Nanobody variants against elongation factor 1-beta

The target was elongation factor 1-beta from the TACK group: MGAILVVYKVFPEDIVEDFEPLKAKIKAILPQASAIEGWGTEDVAFGLKALLVQIRFPEDKMGVVEEFEQALAKIQGVSQAEAFNIRRTSRD

The starting nanobody, numbered sequentially along its chain, was: QLQLVESGGGLVQAGGSMRLSCAASGSASTWISGWHRQAPGKQRELVAAIGKDRTKYDDSVKGRFTISRDNTKNTVYLQMNSLKVEDTAVYYCARLAPGQTPRSYWGQGTQVTVSS

All complexes described here were modelled, and the binding outcomes were predicted from them rather than measured.

The first edit, K52Y, replaced a CDR2 lysine that lay against target D14 and hydrogen-bonded to it through the backbone. It was predicted to be unfavorable for binding relative to the starting design, which remained the baseline. The variant had no reliably modelled pose, but a neutral ring plausibly suited this acidic loop less well than a flexible cation.

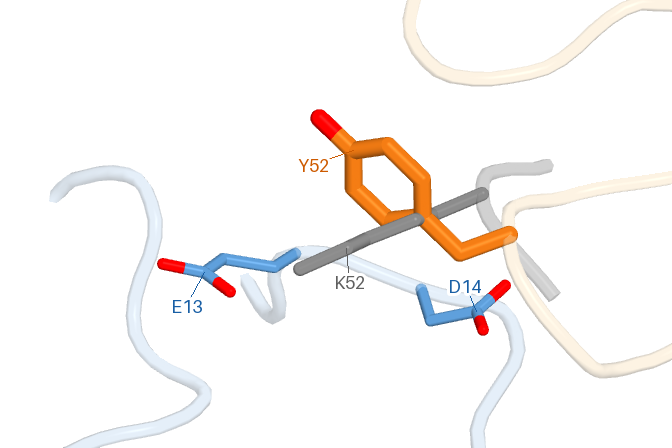
K52Y is shown near target E13 and D14, with the old side chain gray, the new one orange and target residues blue. In every panel, a dashed line is a polar contact in that particular model; some don't hold up in repeat predictions, and the text doesn't count them.

In W31I/I32A/P98Q, the outgoing CDR1 tryptophan had touched target F11, P12, E13, L48 and S79, with hydrogen bonds to the P12 and E13 backbone. Binder I32 had contacted target D14 and F46, while P98 in CDR3 had grazed target S79 and Q80. Predicted affinity came out behind the baseline. No dependable pose emerged, and shrinking both CDR1 side chains was only a possible cause.

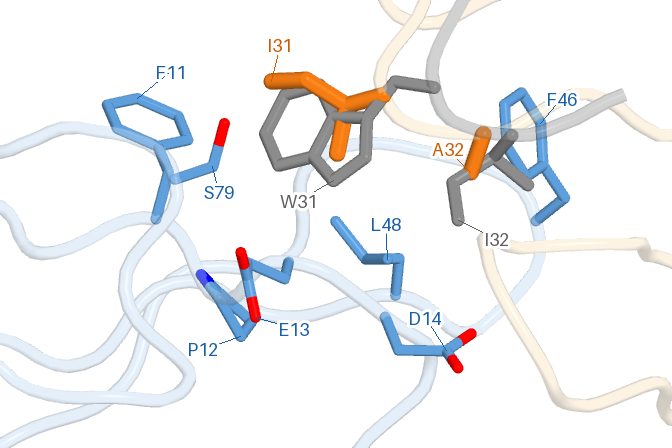
W31I and I32A are shown with target F11, P12, E13, D14 and F46.

W31L/D53G replaced the same tryptophan and a CDR2 aspartate whose backbone bonded to target D14, close to its like charge. In prediction, this binder performed like the baseline. Binder L31 touched only target E13, while G53 kept the backbone bond. Either the tryptophan's broad contact was dispensable, or relief of charge repulsion offset its loss.

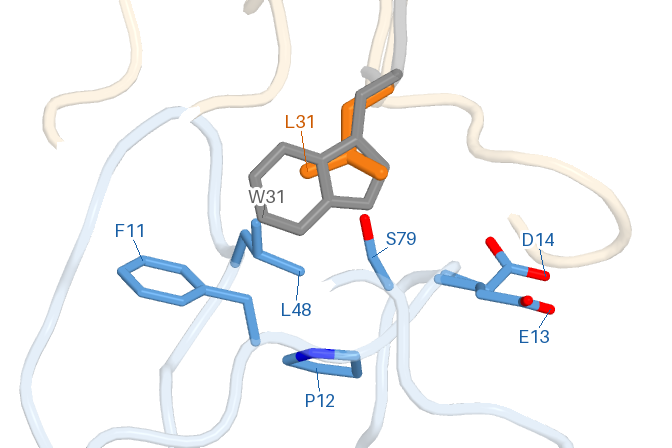
W31L is shown with target F11, P12, E13, L48 and S79.

Q100G/P102L altered CDR3, where the glutamine had skirted target Q80 and E82 and the proline had rested on target F11. Computed binding was essentially unaffected. The leucine reached target V44 as well as F11, but the added contact brought no clear benefit, and neither edit was kept.

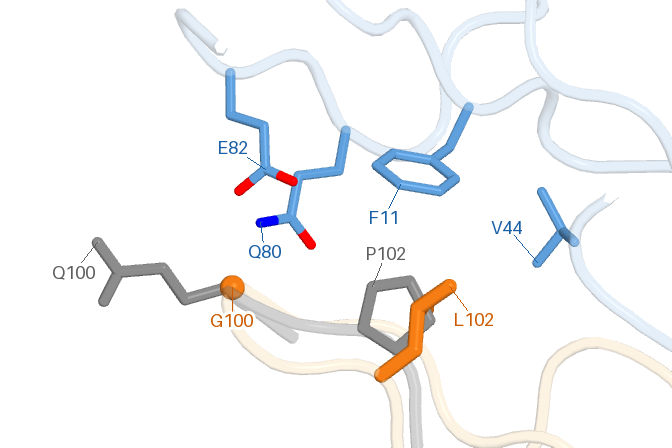
Q100G and P102L are shown with target F11, V44, Q80 and E82.

A49I enlarged a CDR2 alanine that had scarcely reached target I15 and F46. The edit was expected to raise affinity, and this variant became the baseline. The isoleucine nestled against target I15, F46 and L48, probably filling a hydrophobic space that alanine had left open. Elsewhere, binder K52 gained a salt bridge to target E13, binder I32 lost contact with target D14 and F46, and binder G99 lost its bond to target Q80.

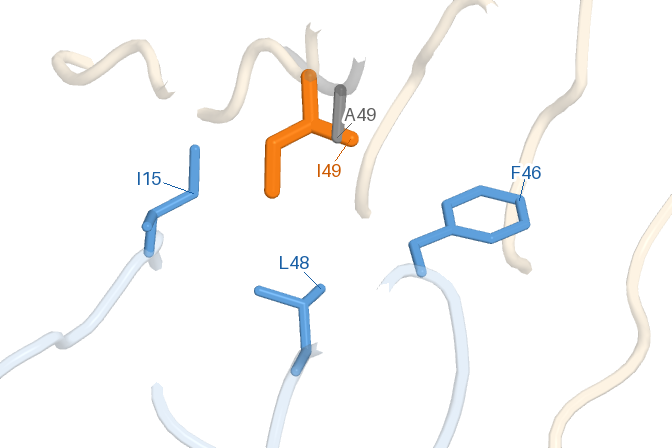
A49I is shown with target I15, F46 and L48.

P102L was next made alone, replacing a proline that now touched target F11 and V44. It was predicted to be neutral for binding. Leucine met the same residues, suggesting that either nonpolar side chain covered this patch adequately.

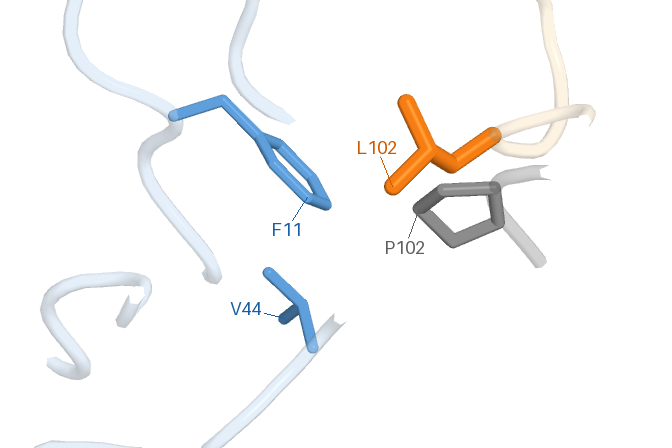
P102L is shown with target F11 and V44.

Q100G removed a side chain that now leaned on target E82. Set against the baseline, its modelled affinity came out even. Glycine only brushed target F11 and E82, so the glutamine's contact probably contributed little.

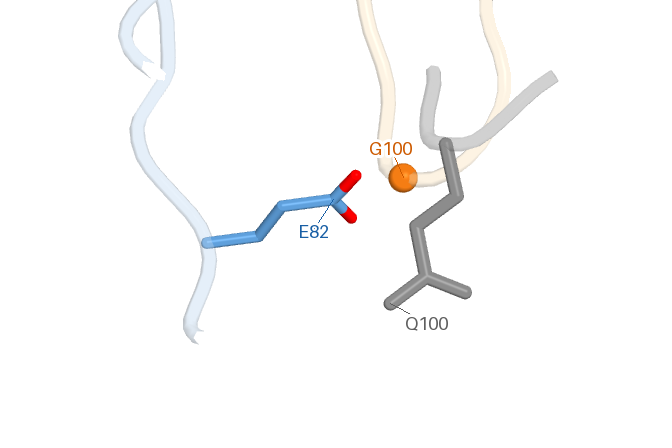
Q100G is shown with target E82.

G51Y/D53N/Q100K changed a CDR2 glycine in faint contact with target D14 and I15, the aspartate bonded to target D14, and the glutamine on target E82. The binder was predicted to underperform the baseline by a wide margin and had no trustworthy pose. Tyrosine may have crowded the target loop, although its effect was not isolated.

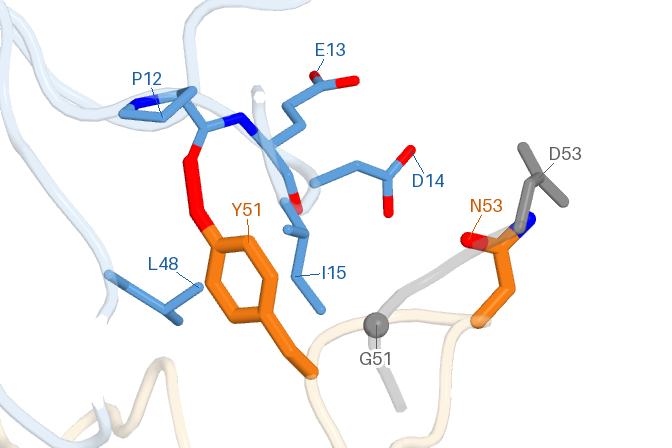
G51Y and D53N are shown with target P12, E13, D14, I15 and L48.

I49F/R95L/S104K replaced the isoleucine seated among target I15, F46 and L48, plus two CDR3 residues at the fringe of target F46. Predicted binding was greatly diminished, and new contacts could not be assigned. A rigid ring may have overfilled the space at binder position 49, but the CDR3 edits could also have been responsible.

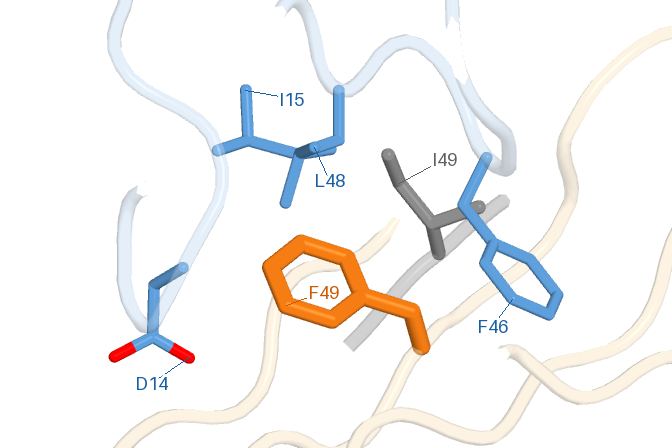
I49F is shown with target D14, I15, F46 and L48.

G51F alone replaced the glycine lying beside target D14 and I15. It was expected to lower affinity sharply, and the complex could not be modelled with confidence. Because the backbone of binder residues 52 to 54 bonded to target D14, a ring next door probably obstructed the close approach those bonds required.

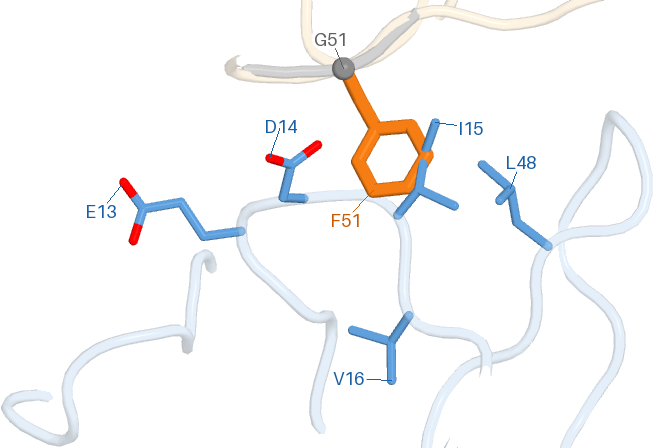
G51F is laid onto the earlier design's pose, with target E13, D14, I15, V16 and L48.

I49Y/L96E/Q100R changed the isoleucine on target I15, F46 and L48, a CDR3 leucine on target A45 and F46, and the glutamine on target E82. Computed affinity came out far behind the baseline, with no credible pose. Excess bulk at binder position 49 and a carboxylate facing nonpolar surface were both plausible causes.

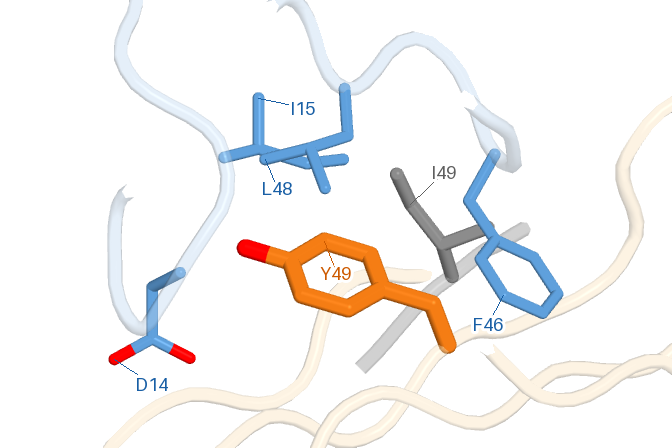
I49Y is shown with target D14, I15, F46 and L48.

G51E/K52E replaced the glycine near target D14 and I15 and the lysine salt-bridged to target E13. In prediction, the binder badly underperformed the baseline. Its placement was uncertain, but the new carboxylates would probably have repelled target E13 and D14, adding to any crowding at binder position 51.

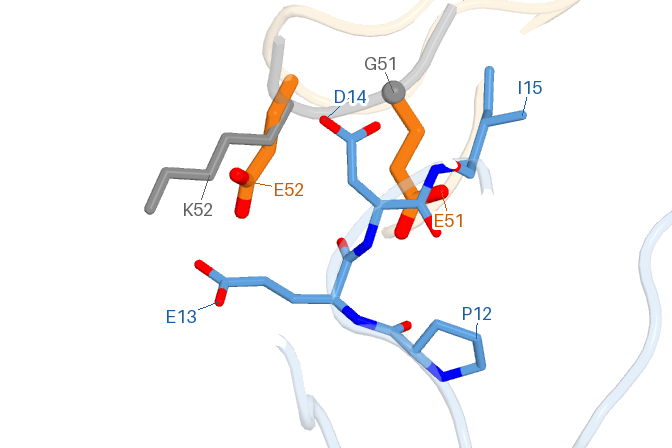
G51E and K52E are laid onto the earlier design's pose, with target P12, E13, D14 and I15.

G51N/D53G/P102I altered the glycine and aspartate beside target D14 and the proline on target F11 and V44. Modelled binding was strongly diminished, leaving no reliable contacts. Suspicion fell on G51N, since every replacement of that glycine had accompanied a large loss, whereas D53G and a leucine at binder position 102 had appeared in neutral variants.

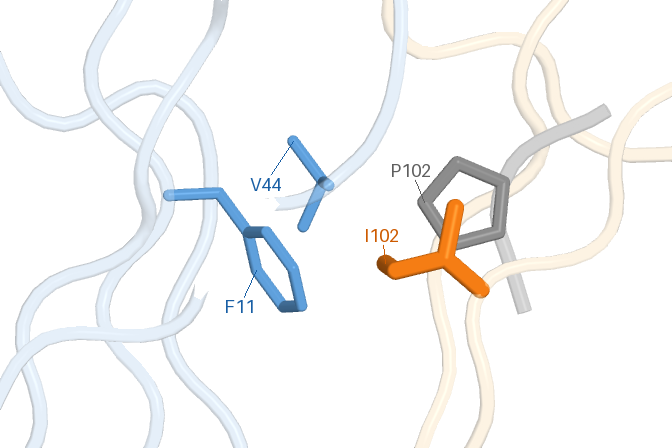
P102I is shown with target F11 and V44.

W31R/R54L/L96I replaced the tryptophan bonded to the backbone of target P12 and E13, a CDR2 arginine lying along target D14 and I15, and the leucine on target A45 and F46. Together the edits were expected to lower affinity greatly. All three CDRs had changed and no convincing pose remained, so the contacts could not identify the cause.

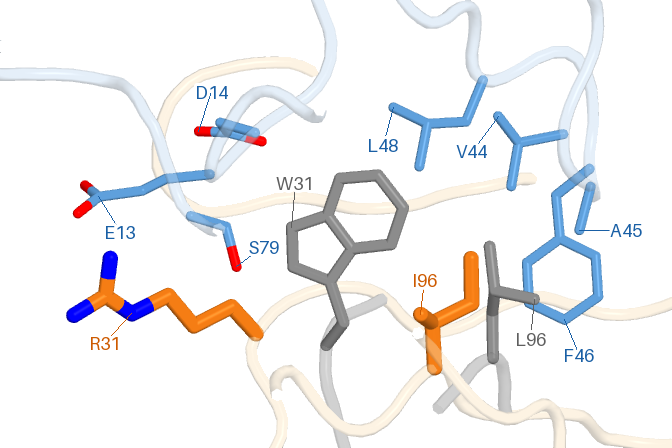
W31R and L96I are shown with target E13, V44, A45, F46 and L48.

K56Y/P98K changed a CDR2 lysine at the edge of target I15 and E17 and a CDR3 proline that now lacked a consistent partner. The pair was predicted to be unfavorable for binding. The tyrosine only grazed target I15, and the new lysine target S79 and Q80. Despite some gains elsewhere, binder I32 and I49 lost target L48, and binder L96 lost target A45, suggesting a looser hydrophobic center.

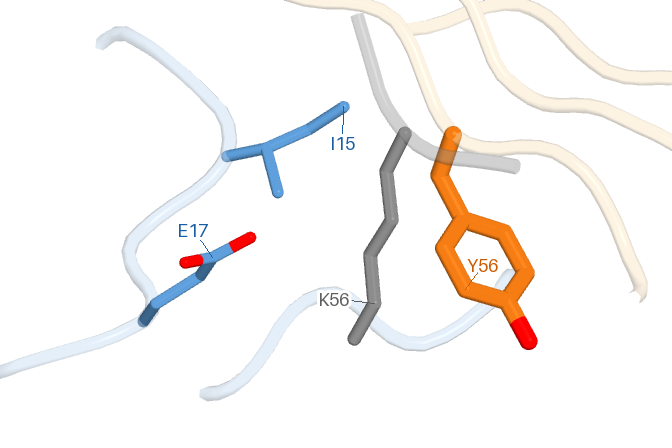
K56Y is shown with target I15 and E17.

D53G alone removed the negative charge close to target D14. Its predicted affinity came out even with the baseline. Glycine preserved the backbone hydrogen bond, which suggested that the neighboring like charges had cost little.

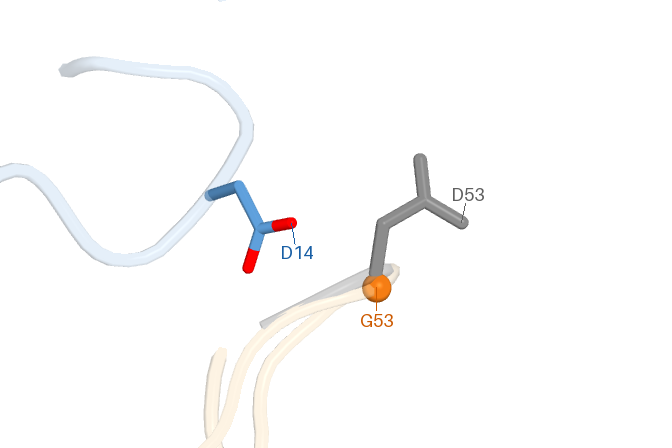
D53G is shown with target D14.

Q100K put a cation in place of the glutamine touching target E82. The binder was computed to perform like the baseline. Lysine bonded to target E82 through its own backbone but formed no salt bridge, perhaps explaining why the complementary charge added nothing evident.

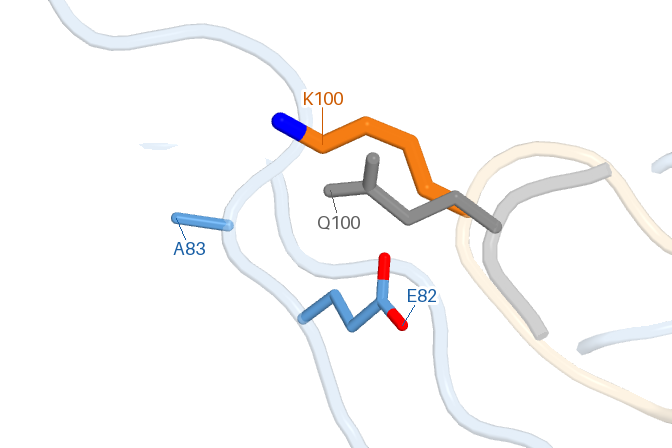
Q100K is shown with target E82 and A83.

I32V/P98L/P102L changed the isoleucine now resting on target L48, the unpartnered proline, and the proline on target F11 and V44. Predicted binding was greatly enhanced, and all three edits entered the baseline. Binder V32 kept target L48, binder L102 kept target V44, and binder L98 settled against target F11 and Q80. Binder W31 also reached target V44, and binder G99 regained its bond to target Q80. Since P102L alone had been neutral, new nonpolar contact from P98L was an attractive explanation, though no variant isolated it.

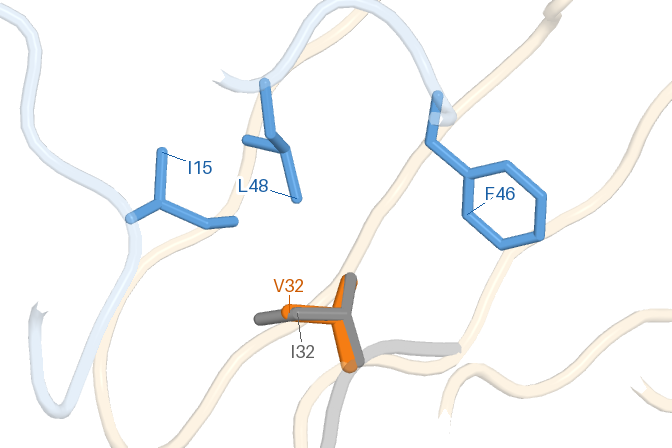
I32V is shown with target I15, F46 and L48.

S29R/Q100G replaced a CDR1 serine with no persistent contact and the glutamine, which now only skimmed target E82. The pair was expected to raise affinity and was carried forward. The arginine hydrogen-bonded to target S79, including its backbone, the glycine's backbone bonded to target Q80, and binder L102 added contact with target F11. The earlier neutrality of Q100G pointed toward the arginine, but glycine might have helped in the altered CDR3.

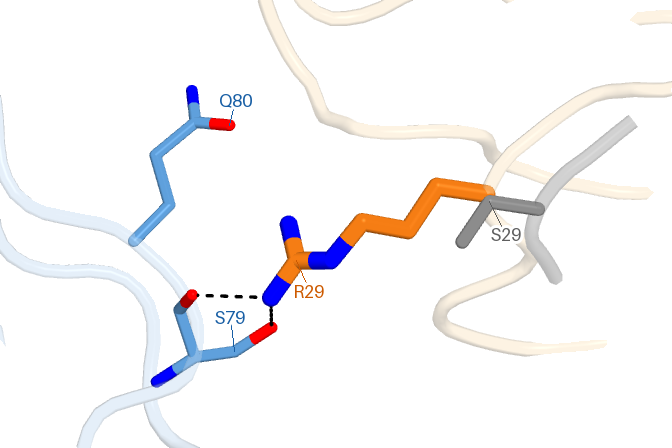
S29R is shown with target S79 and Q80.

That variant was the best overall. It carried S29R/I32V/A49I/P98L/Q100G/P102L and was predicted, with a confidently modelled interface, to bind far better than the start.

Its sequence was: QLQLVESGGGLVQAGGSMRLSCAASGSARTWVSGWHRQAPGKQRELVAIIGKDRTKYDDSVKGRFTISRDNTKNTVYLQMNSLKVEDTAVYYCARLALGGTLRSYWGQGTQVTVSS

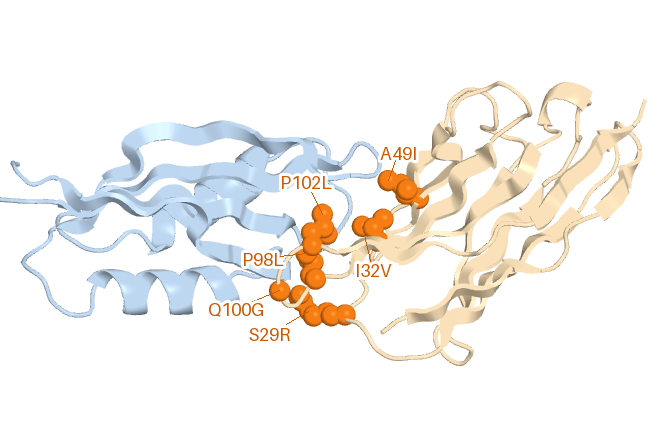
The final complex is shown with the target pale blue, the binder pale orange and side chains that differ from the start as orange spheres.

The predictions favored a fitted nonpolar surface around target F46, supplied by binder H36, L46, I49, A94, L96 and W106. At binder position 49, isoleucine did better than alanine, while aromatic residues appeared only in much poorer combined variants. The target's F11 and V44 patch was covered in the best design by binder W31, L98 and L102, although proline had served equally at 102. Binder V32 provided a small nonpolar side chain against target L48.

At the target's acidic E13 and D14 loop, the predictions favored glycine at binder position 51, lysine at 52 and backbone hydrogen bonds from 52 to 54. Near target S79 and Q80, they favored arginine at binder position 29 together with glycine at 100, though single edits at 100, as at 53, made little difference. They argued against replacing binder G51 or K52 and, less certainly, against a ring at 49 or a charge at 96.